# Fitting a minibinder to a beta-lactamase domain

A protein surface that mixes oily side chains, charges and exposed backbone poses a chemical problem: a binder must cover the oily parts without stranding polar groups away from water. Here the target is a bacterial beta-lactamase domain-containing protein, and the binder has 89 residues. All structures and binding outcomes below come from computation, not measurement.

Target sequence: MSWLNGEFPLTIETIREMVADRCDLPYGYDTGTYEFFQGTPTKVLEDGENIELGGRNIQVLHTPGHAPGHMCFWESDRGYLFTGDLVYKDTLFAYYPSTDPDAYLASLEKISELPVKKVFPAHHSLDIQPKILIRMRNAFRQLREDGKLHHGSGKFDYGDWAVWL

Starting binder: SDDRAGVYVFELDDAVILVTAEEEEGPDPDDDPPEPFIKVTLILLSDDEVIVATVLVDPDGKSIDFSASTDDPEVKLLLVELAFSVLSS

Co-folded model of the target and the binder:
Amino acid sequence: MSWLNGEFPLTIETIREMVADRCDLPYGYDTGTYEFFQGTPTKVLEDGENIELGGRNIQVLHTPGHAPGHMCFWESDRGYLFTGDLVYKDTLFAYYPSTDPDAYLASLEKISELPVKKVFPAHHSLDIQPKILIRMRNAFRQLREDGKLHHGSGKFDYGDWAVWL
Amino acid sequence: SDDRAGVYVFELDDAVILVTAEEEEGPDPDDDPPEPFIKVTLILLSDDEVIVATVLVDPDGKSIDFSASTDDPEVKLLLVELAFSVLSS
Repeated sequence: MSWLNGEFPLTIETIREMVADRCDLPYGYDTGTYEFFQGTPTKVLEDGENIELGGRNIQVLHTPGHAPGHMCFWESDRGYLFTGDLVYKDTLFAYYPSTDPDAYLASLEKISELPVKKVFPAHHSLDIQPKILIRMRNAFRQLREDGKLHHGSGKFDYGDWAVWL
Repeated sequence: SDDRAGVYVFELDDAVILVTAEEEEGPDPDDDPPEPFIKVTLILLSDDEVIVATVLVDPDGKSIDFSASTDDPEVKLLLVELAFSVLSS
């Protein structure tokens, strides 16, 4: 990420204000003395790597399309797929220069083969059925077959979701 | 391989939190170039619960937008704190 090589864009004062505004703080919390967590992460993981934590196993899946570094997380024991910004109900954004419609389809093909029982997007409705994975894959395949799976081809509406290319 | 975003894992007594951060472009197709923003995604996993959250940081660095699938203020504060820890590392 280019901005991580320079200065972080937020000041300590700005972050303290955001914490006060965006979170319901406990009684007596003093934002003026708030100290951010300064520790390092337990692990930094790469594509295909598994996380064994508390009796759970979670696999990291590299799934570009929305962003070059986009990842999903797969918990096979529960059938949980954490889809980030790749799969959600609303409009998928695939028209920015940083998006890649062909990679998006390849990622949808990859995750649609998993025996998913529940999908967890990063935001938007959690009322989302696993069948959307197949529906999205098939829609992207049709767009490719129609010569429309590229930047600038427009917005395509599928009812409860859409894609903007 | 290349300069890919990593996954940050935070282990707590009763839970695991997965954090990723990405630079993203704004939704306005008429911008050239689009205004970038930073999106931090957090997933809290416990025995009983899955909580998802997102922190958006404006390109000017002067504001933040936060959303979460929980209303618990202590969990919200923890998730914002971890998002900031990743962004400032």

Each trial makes substitutions in the parent sequence, the best binder so far.

## Trial 1: p.Val7Ala and p.Thr41Ile

How do these substitutions affect recognition of the target?

Result: Predicted recognition is essentially the same. In the binder's first strand, Ala7 keeps valine's backbone pairing with target Leu45 and its packing against Phe73, but loses packing against Leu45 and Met71. Binder Ile41 adds target Gly84 to its Ala122 contact. The starting binder remains the parent.

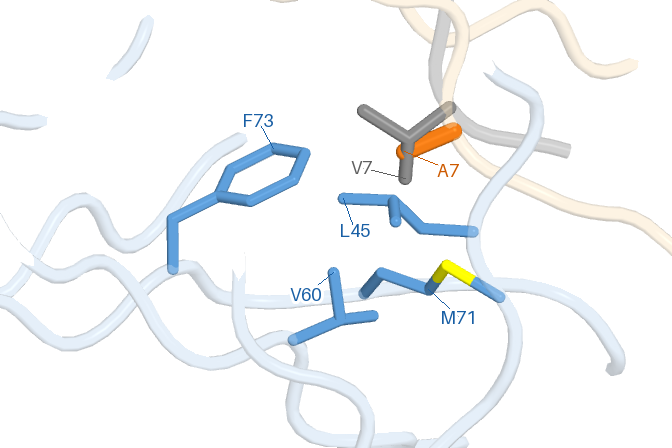
Substitution p.Val7Ala near target Leu45, Met71 and Phe73, with the old side chain gray, the new orange and target residues blue. Dashes in these pictures mark polar contacts in a single prediction; the discussion ignores those that don't recur across predictions.

## Trial 2: p.Arg4Lys and p.Leu77Phe

What affinity change is expected for this variant?

Result: None to speak of. Binder Lys4 trades a hydrogen bond to target His62 for a salt bridge with Glu46. In the binder's helix, Phe77 keeps target Leu25 and Tyr29, leaves Tyr34 and reaches Val19, Cys23 and Pro26. This largely oily patch apparently accepts either hydrophobic residue. The parent stays.

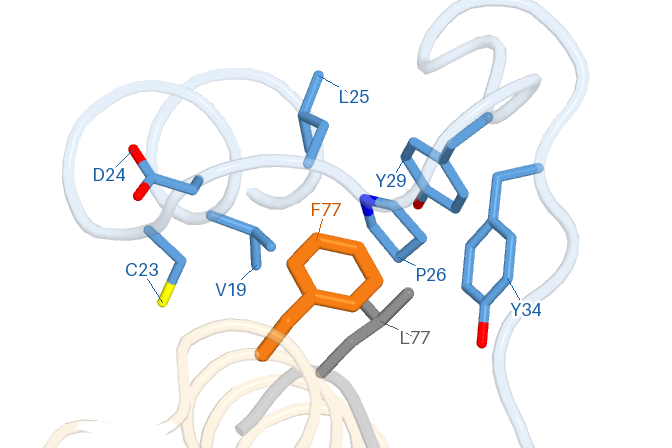
Substitution p.Leu77Phe among target Val19, Leu25, Pro26, Tyr29 and Tyr34.

## Trial 3: p.Glu11His and p.Pro34Met

Gain, loss or no change?

Result: No predicted change. Binder Glu11 rests against target Thr42 and Leu53, whereas histidine only grazes Leu53. Binder loop position 34 has no lasting contact with either residue present. Neither original side chain seems essential, and the parent stays.

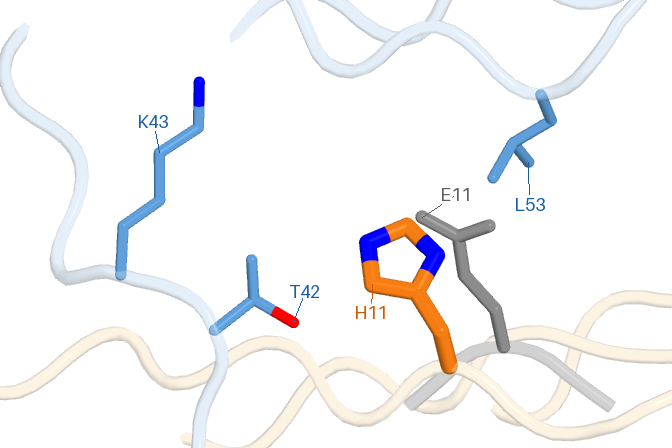
Substitution p.Glu11His beside target Thr42 and Leu53.

## Trial 4: p.Glu22Phe and p.Glu23Tyr

Could you explain their effect on recognition?

Result: Modelled recognition hardly moves. Both glutamates, in the binder's second strand, only skim the target. Phe22 now lies against target Ala67 and His70, while binder Tyr23 packs against target Trp3 and hydrogen-bonds to its backbone. More contact does not ensure a better design, and the parent stays.

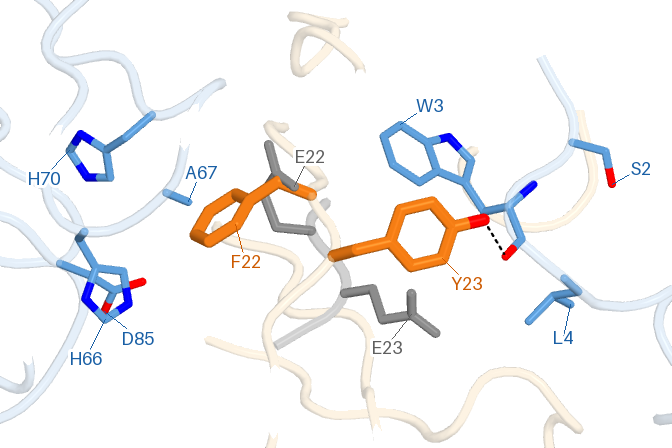
Substitutions p.Glu22Phe and p.Glu23Tyr near target Trp3, Ala67 and His70.

## Trial 5: p.Ser63Thr and p.Ile64Phe

How is affinity expected to respond?

Result: Hardly at all. Binder position 63 remains peripheral. Binder Phe64 extends isoleucine's packing on target Met18 to Val19 and Arg22, but loses the backbone hydrogen bond to Arg22, perhaps an even trade. The parent stays.

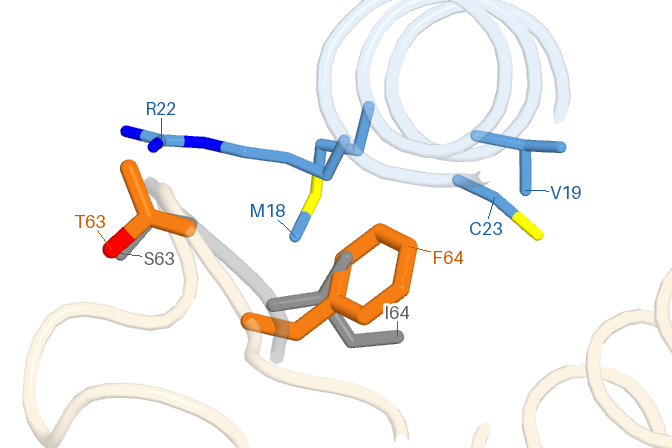
Substitutions p.Ser63Thr and p.Ile64Phe beside target Met18, Val19 and Arg22.

## Trial 6: p.Val7Ala and p.Glu25Arg

Is this a gain, a loss or no change?

Result: A predicted gain. Binder Ala7 retains target Leu45 and Met71 but releases Phe73. Binder Glu25 packs on target Tyr96 and hydrogen-bonds to Ser98; arginine instead packs on Ser98 and bonds to it through backbone. Elsewhere, binder Arg4 settles against target Trp3, hydrogen-bonding to the backbone of Ser2 and Trp3.

Since Ala7 brings no benefit in trial 1, Arg25 is the likelier contributor, though neither is tested alone. Both enter the parent sequence.

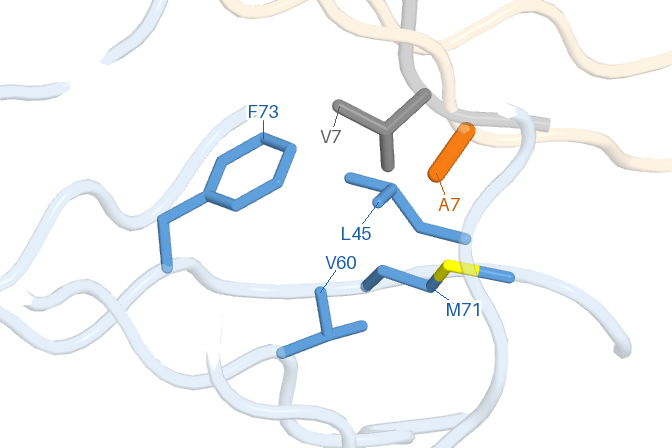
Substitution p.Val7Ala beside target Leu45, Met71 and Phe73.

## Trial 7: p.Asp60Glu and p.Glu81Pro

What happens to recognition of the target?

Result: Predicted recognition suffers. Lengthening binder Asp60 loses its hydrogen bond to target Asn5. Binder Glu81 packs against target Tyr34, Phe36 and Phe37, hydrogen-bonding to Tyr34 and the Phe37 backbone; proline touches only Val19 and may also distort the helix. Either change could be costly, and neither is kept.

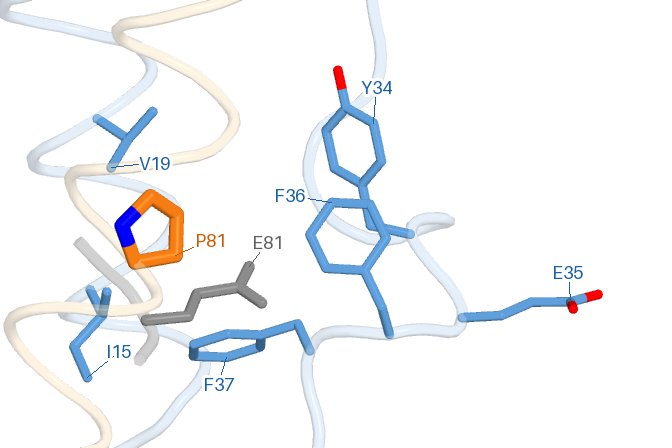
Substitution p.Glu81Pro near target Val19, Tyr34, Phe36 and Phe37.

## Trial 8: p.Ile38Val and p.Asp65Glu

What is the expected change in affinity?

Result: A decrease. Binder Val38 still meets target Trp3, but Glu65 loses aspartate's salt bridge to target Arg22, suggesting that length matters as well as charge. Binder Arg4 also loses its bonds to the target backbone. The pair is dropped.

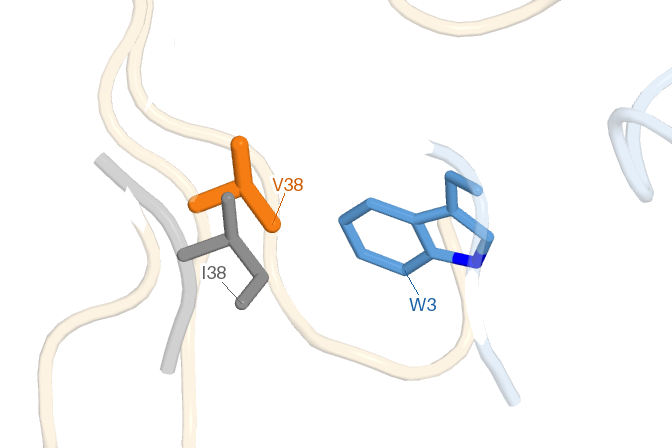
Substitution p.Ile38Val against target Trp3.

## Trial 9: p.Gly6Met and p.Ser89Arg

Does the binder gain, lose or hold level?

Result: It loses, in the prediction. Both original residues scarcely reach the target. Binder Met6 now packs on target Val44, and binder Arg89 meets target Pro41 and hydrogen-bonds to the Gly39 backbone. However, binder Arg4 loses its bonds to target Ser2 and Trp3, which may outweigh these additions. The parent stays.

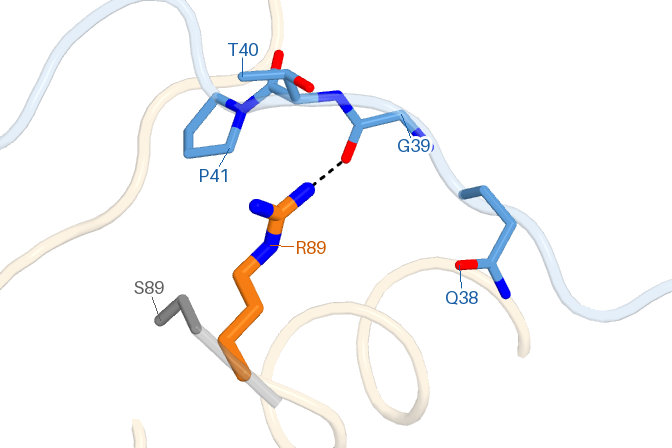
Substitution p.Ser89Arg beside target Gly39 and Pro41.

## Trial 10: p.Phe10Trp and p.Leu77His

How well does this variant recognise the target?

Result: Predicted recognition suffers badly, and the binder shifts position. Binder Trp10 keeps phenylalanine's partners, target Phe37, Thr40 and Pro41. Binder His77 exchanges target Val19 and Tyr34 for Tyr29. Histidine may be too polar here, or tryptophan too bulky. Neither is kept.

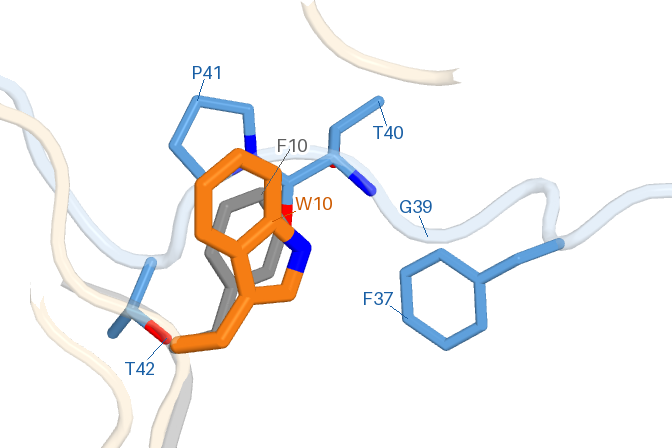
Substitution p.Phe10Trp against target Phe37, Thr40 and Pro41.

## Trial 11: p.Pro73Leu and p.Val80Ile

Which way is affinity expected to move?

Result: Down. Both binder helix positions gain packing, Leu73 against target Leu25 and Pro26, and Ile80 against target Val19. These contacts do not explain the decline, though binder Arg4 comes away from target Ser2 and Trp3. The parent stays.

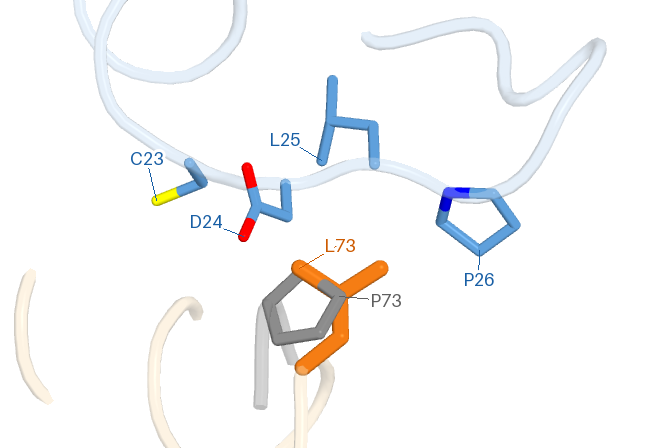
Substitution p.Pro73Leu beside target Leu25 and Pro26.

## Trial 12: p.Leu77Lys and p.Phe84Arg

Gain, loss or no change from this pair?

Result: A large predicted loss, with the binder displaced. Binder Lys77 leaves target Val19 and Tyr34 for Cys23. Binder Phe84 sits among target Phe8, Leu10, Ile15, Met18 and Phe36; arginine loses Phe8 and Met18 while reaching Thr11 and Ile12. Placing charges against such oily surfaces probably costs hydration without compensation. Both are dropped.

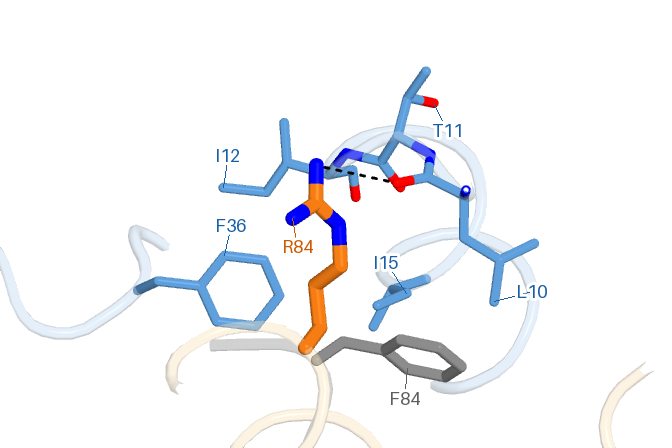
Substitution p.Phe84Arg near target Leu10, Ile12, Ile15 and Phe36, with the old binder laid onto the new pose.

## Trial 13: p.Arg25Ile and p.Pro73Gln

What do these substitutions do to recognition?

Result: Modelled recognition falls sharply. Binder Ile25 gives up target Ser98, including the hydrogen bond, for Pro97. Binder Gln73 packs against target Asp24 and Pro26, which proline only brushes. Losing arginine may matter, but so may losing proline, which can help start a helix. The parent stays.

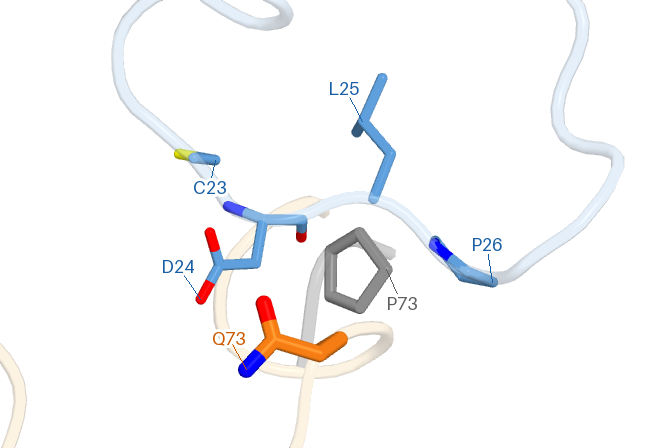
Substitution p.Pro73Gln beside target Asp24 and Pro26.

## Trial 14: p.Ile64Phe and p.Val80Ser

What affinity change is expected here?

Result: A large decrease. Binder Phe64 keeps target Met18 and the Arg22 hydrogen bond, trading packing on Leu10 for Arg22. Binder Ser80, like valine, makes little contact. Phe64 is tolerated in trial 5, on an earlier parent, so suspicion falls on serine, which may weaken the binder's own helix packing. Neither is kept.

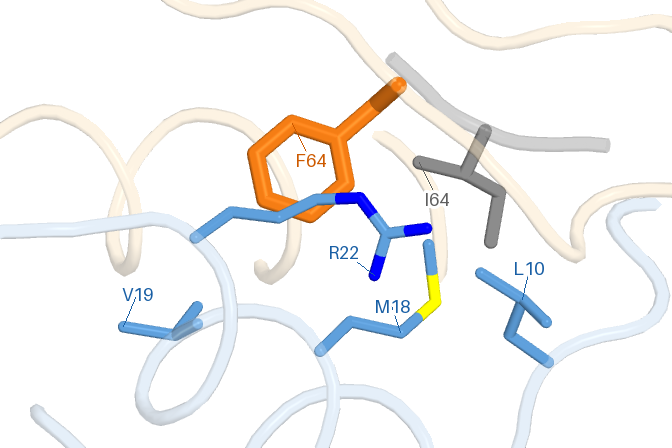
Substitution p.Ile64Phe near target Leu10, Met18 and Arg22.

## Trial 15: p.Val57Ile and p.Pro59Val

Is the outcome gain, loss or no change?

Result: No appreciable predicted change. Binder position 57 loses its packing on target Leu4, and binder positions 59 and 60 lose their hydrogen bonds to target Asn5. These contacts seem dispensable, which points toward Pro81 as the problem in trial 7. The parent stays.

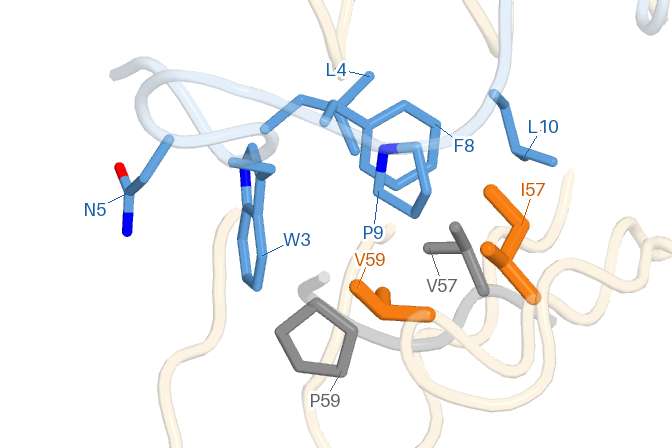
Substitutions p.Val57Ile and p.Pro59Val near target Leu4, Asn5, Phe8 and Pro9.

## Trial 16: p.Val9Phe and p.Leu87Glu

Could you describe the effect on target recognition?

Result: Recognition is predicted to suffer. Binder Val9 pairs backbones with target Thr42 and Lys43; phenylalanine loses the Lys43 pairing and the packing on Leu45, while reaching Ile51. Binder Glu87 abandons target Trp3 for Met1. Bulk in the paired strand or charge in place of leucine could be responsible. Both are dropped.

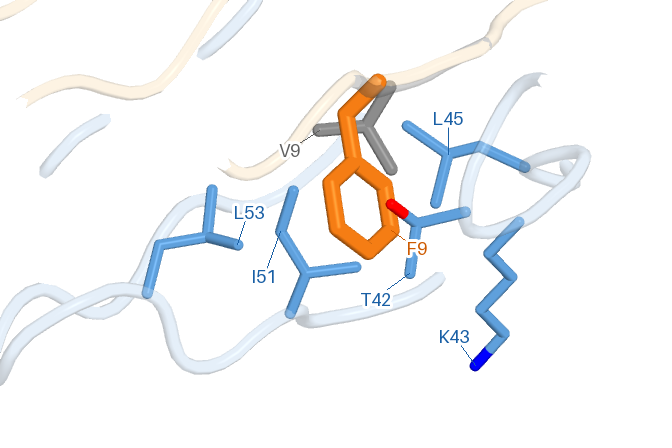
Substitution p.Val9Phe among target Thr42, Lys43, Leu45, Ile51 and Leu53.

## Trial 17: p.Leu12Ile and p.Thr20Ser

What is the expected effect on affinity?

Result: An increase. Binder Leu12 has no lasting contact, whereas isoleucine, a branched residue suited to strands, packs against target Phe37. Binder Ser20 retains threonine's contact with target Phe73, and binder Val9 regains target Ile51. Closer hydrophobic packing may explain the improvement, though the substitutions are not separated. Both are kept.

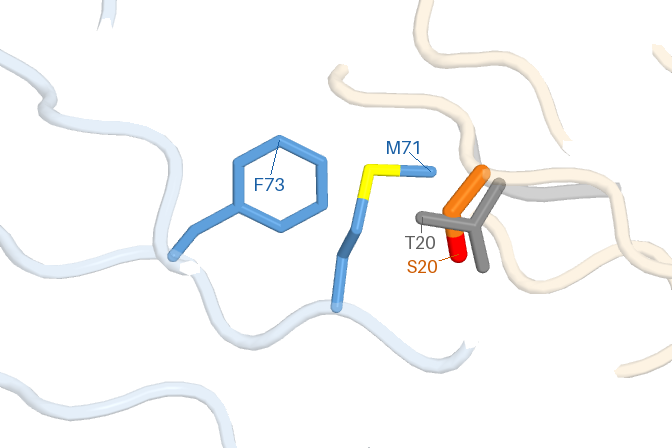
Substitution p.Thr20Ser near target Met71 and Phe73.

## What this target wants from a binder

The best design carries p.Val7Ala, p.Leu12Ile, p.Thr20Ser and p.Glu25Arg. It is predicted to bind far better than the starting binder, with a confidently modelled interface.

Final binder: SDDRAGAYVFEIDDAVILVSAEEERGPDPDDDPPEPFIKVTLILLSDDEVIVATVLVDPDGKSIDFSASTDDPEVKLLLVELAFSVLSS

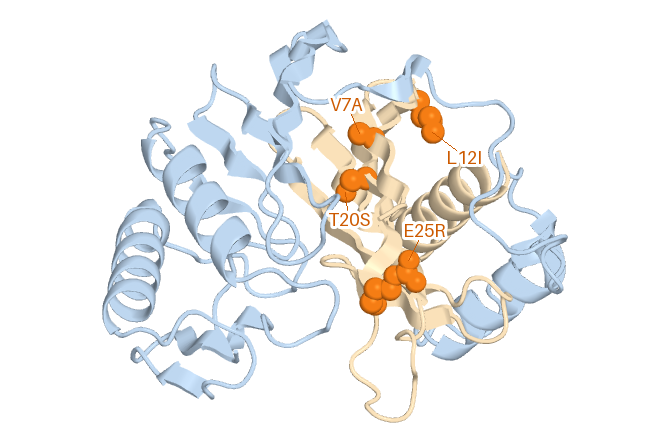
The final complex, with the target pale blue, the binder pale orange and side chains that differ from the start as orange spheres.

The predictions favor a binder strand with compact Ala7 and Val9, paired with the backbone of target Thr42, Lys43 and Leu45. Hydrophobic binder residues cover the neighbouring surface: Phe10, Ile12 and Leu82 meet target Phe37, while Leu18 and Ile43 join small Ser20 on target Phe73. On the binder's helix, Phe84 covers target Phe8 and Ile15, and Leu87 covers Trp3.

Among polar residues, the favored design has binder Arg25 at target Ser98, binder Lys39 at target Asp85, and binder Glu81 at the target Phe37 backbone. Binder Arg4 holds the backbone of target Ser2 and Trp3, and every variant that fares worse loses at least part of this grip.

Because substitutions come in pairs, the cautions are inferences. The predictions favor keeping binder Asp65, Pro73 and Val80, and avoiding polar or charged residues at 77, 84 and 87, proline at 81, and extra bulk at 9 and 10.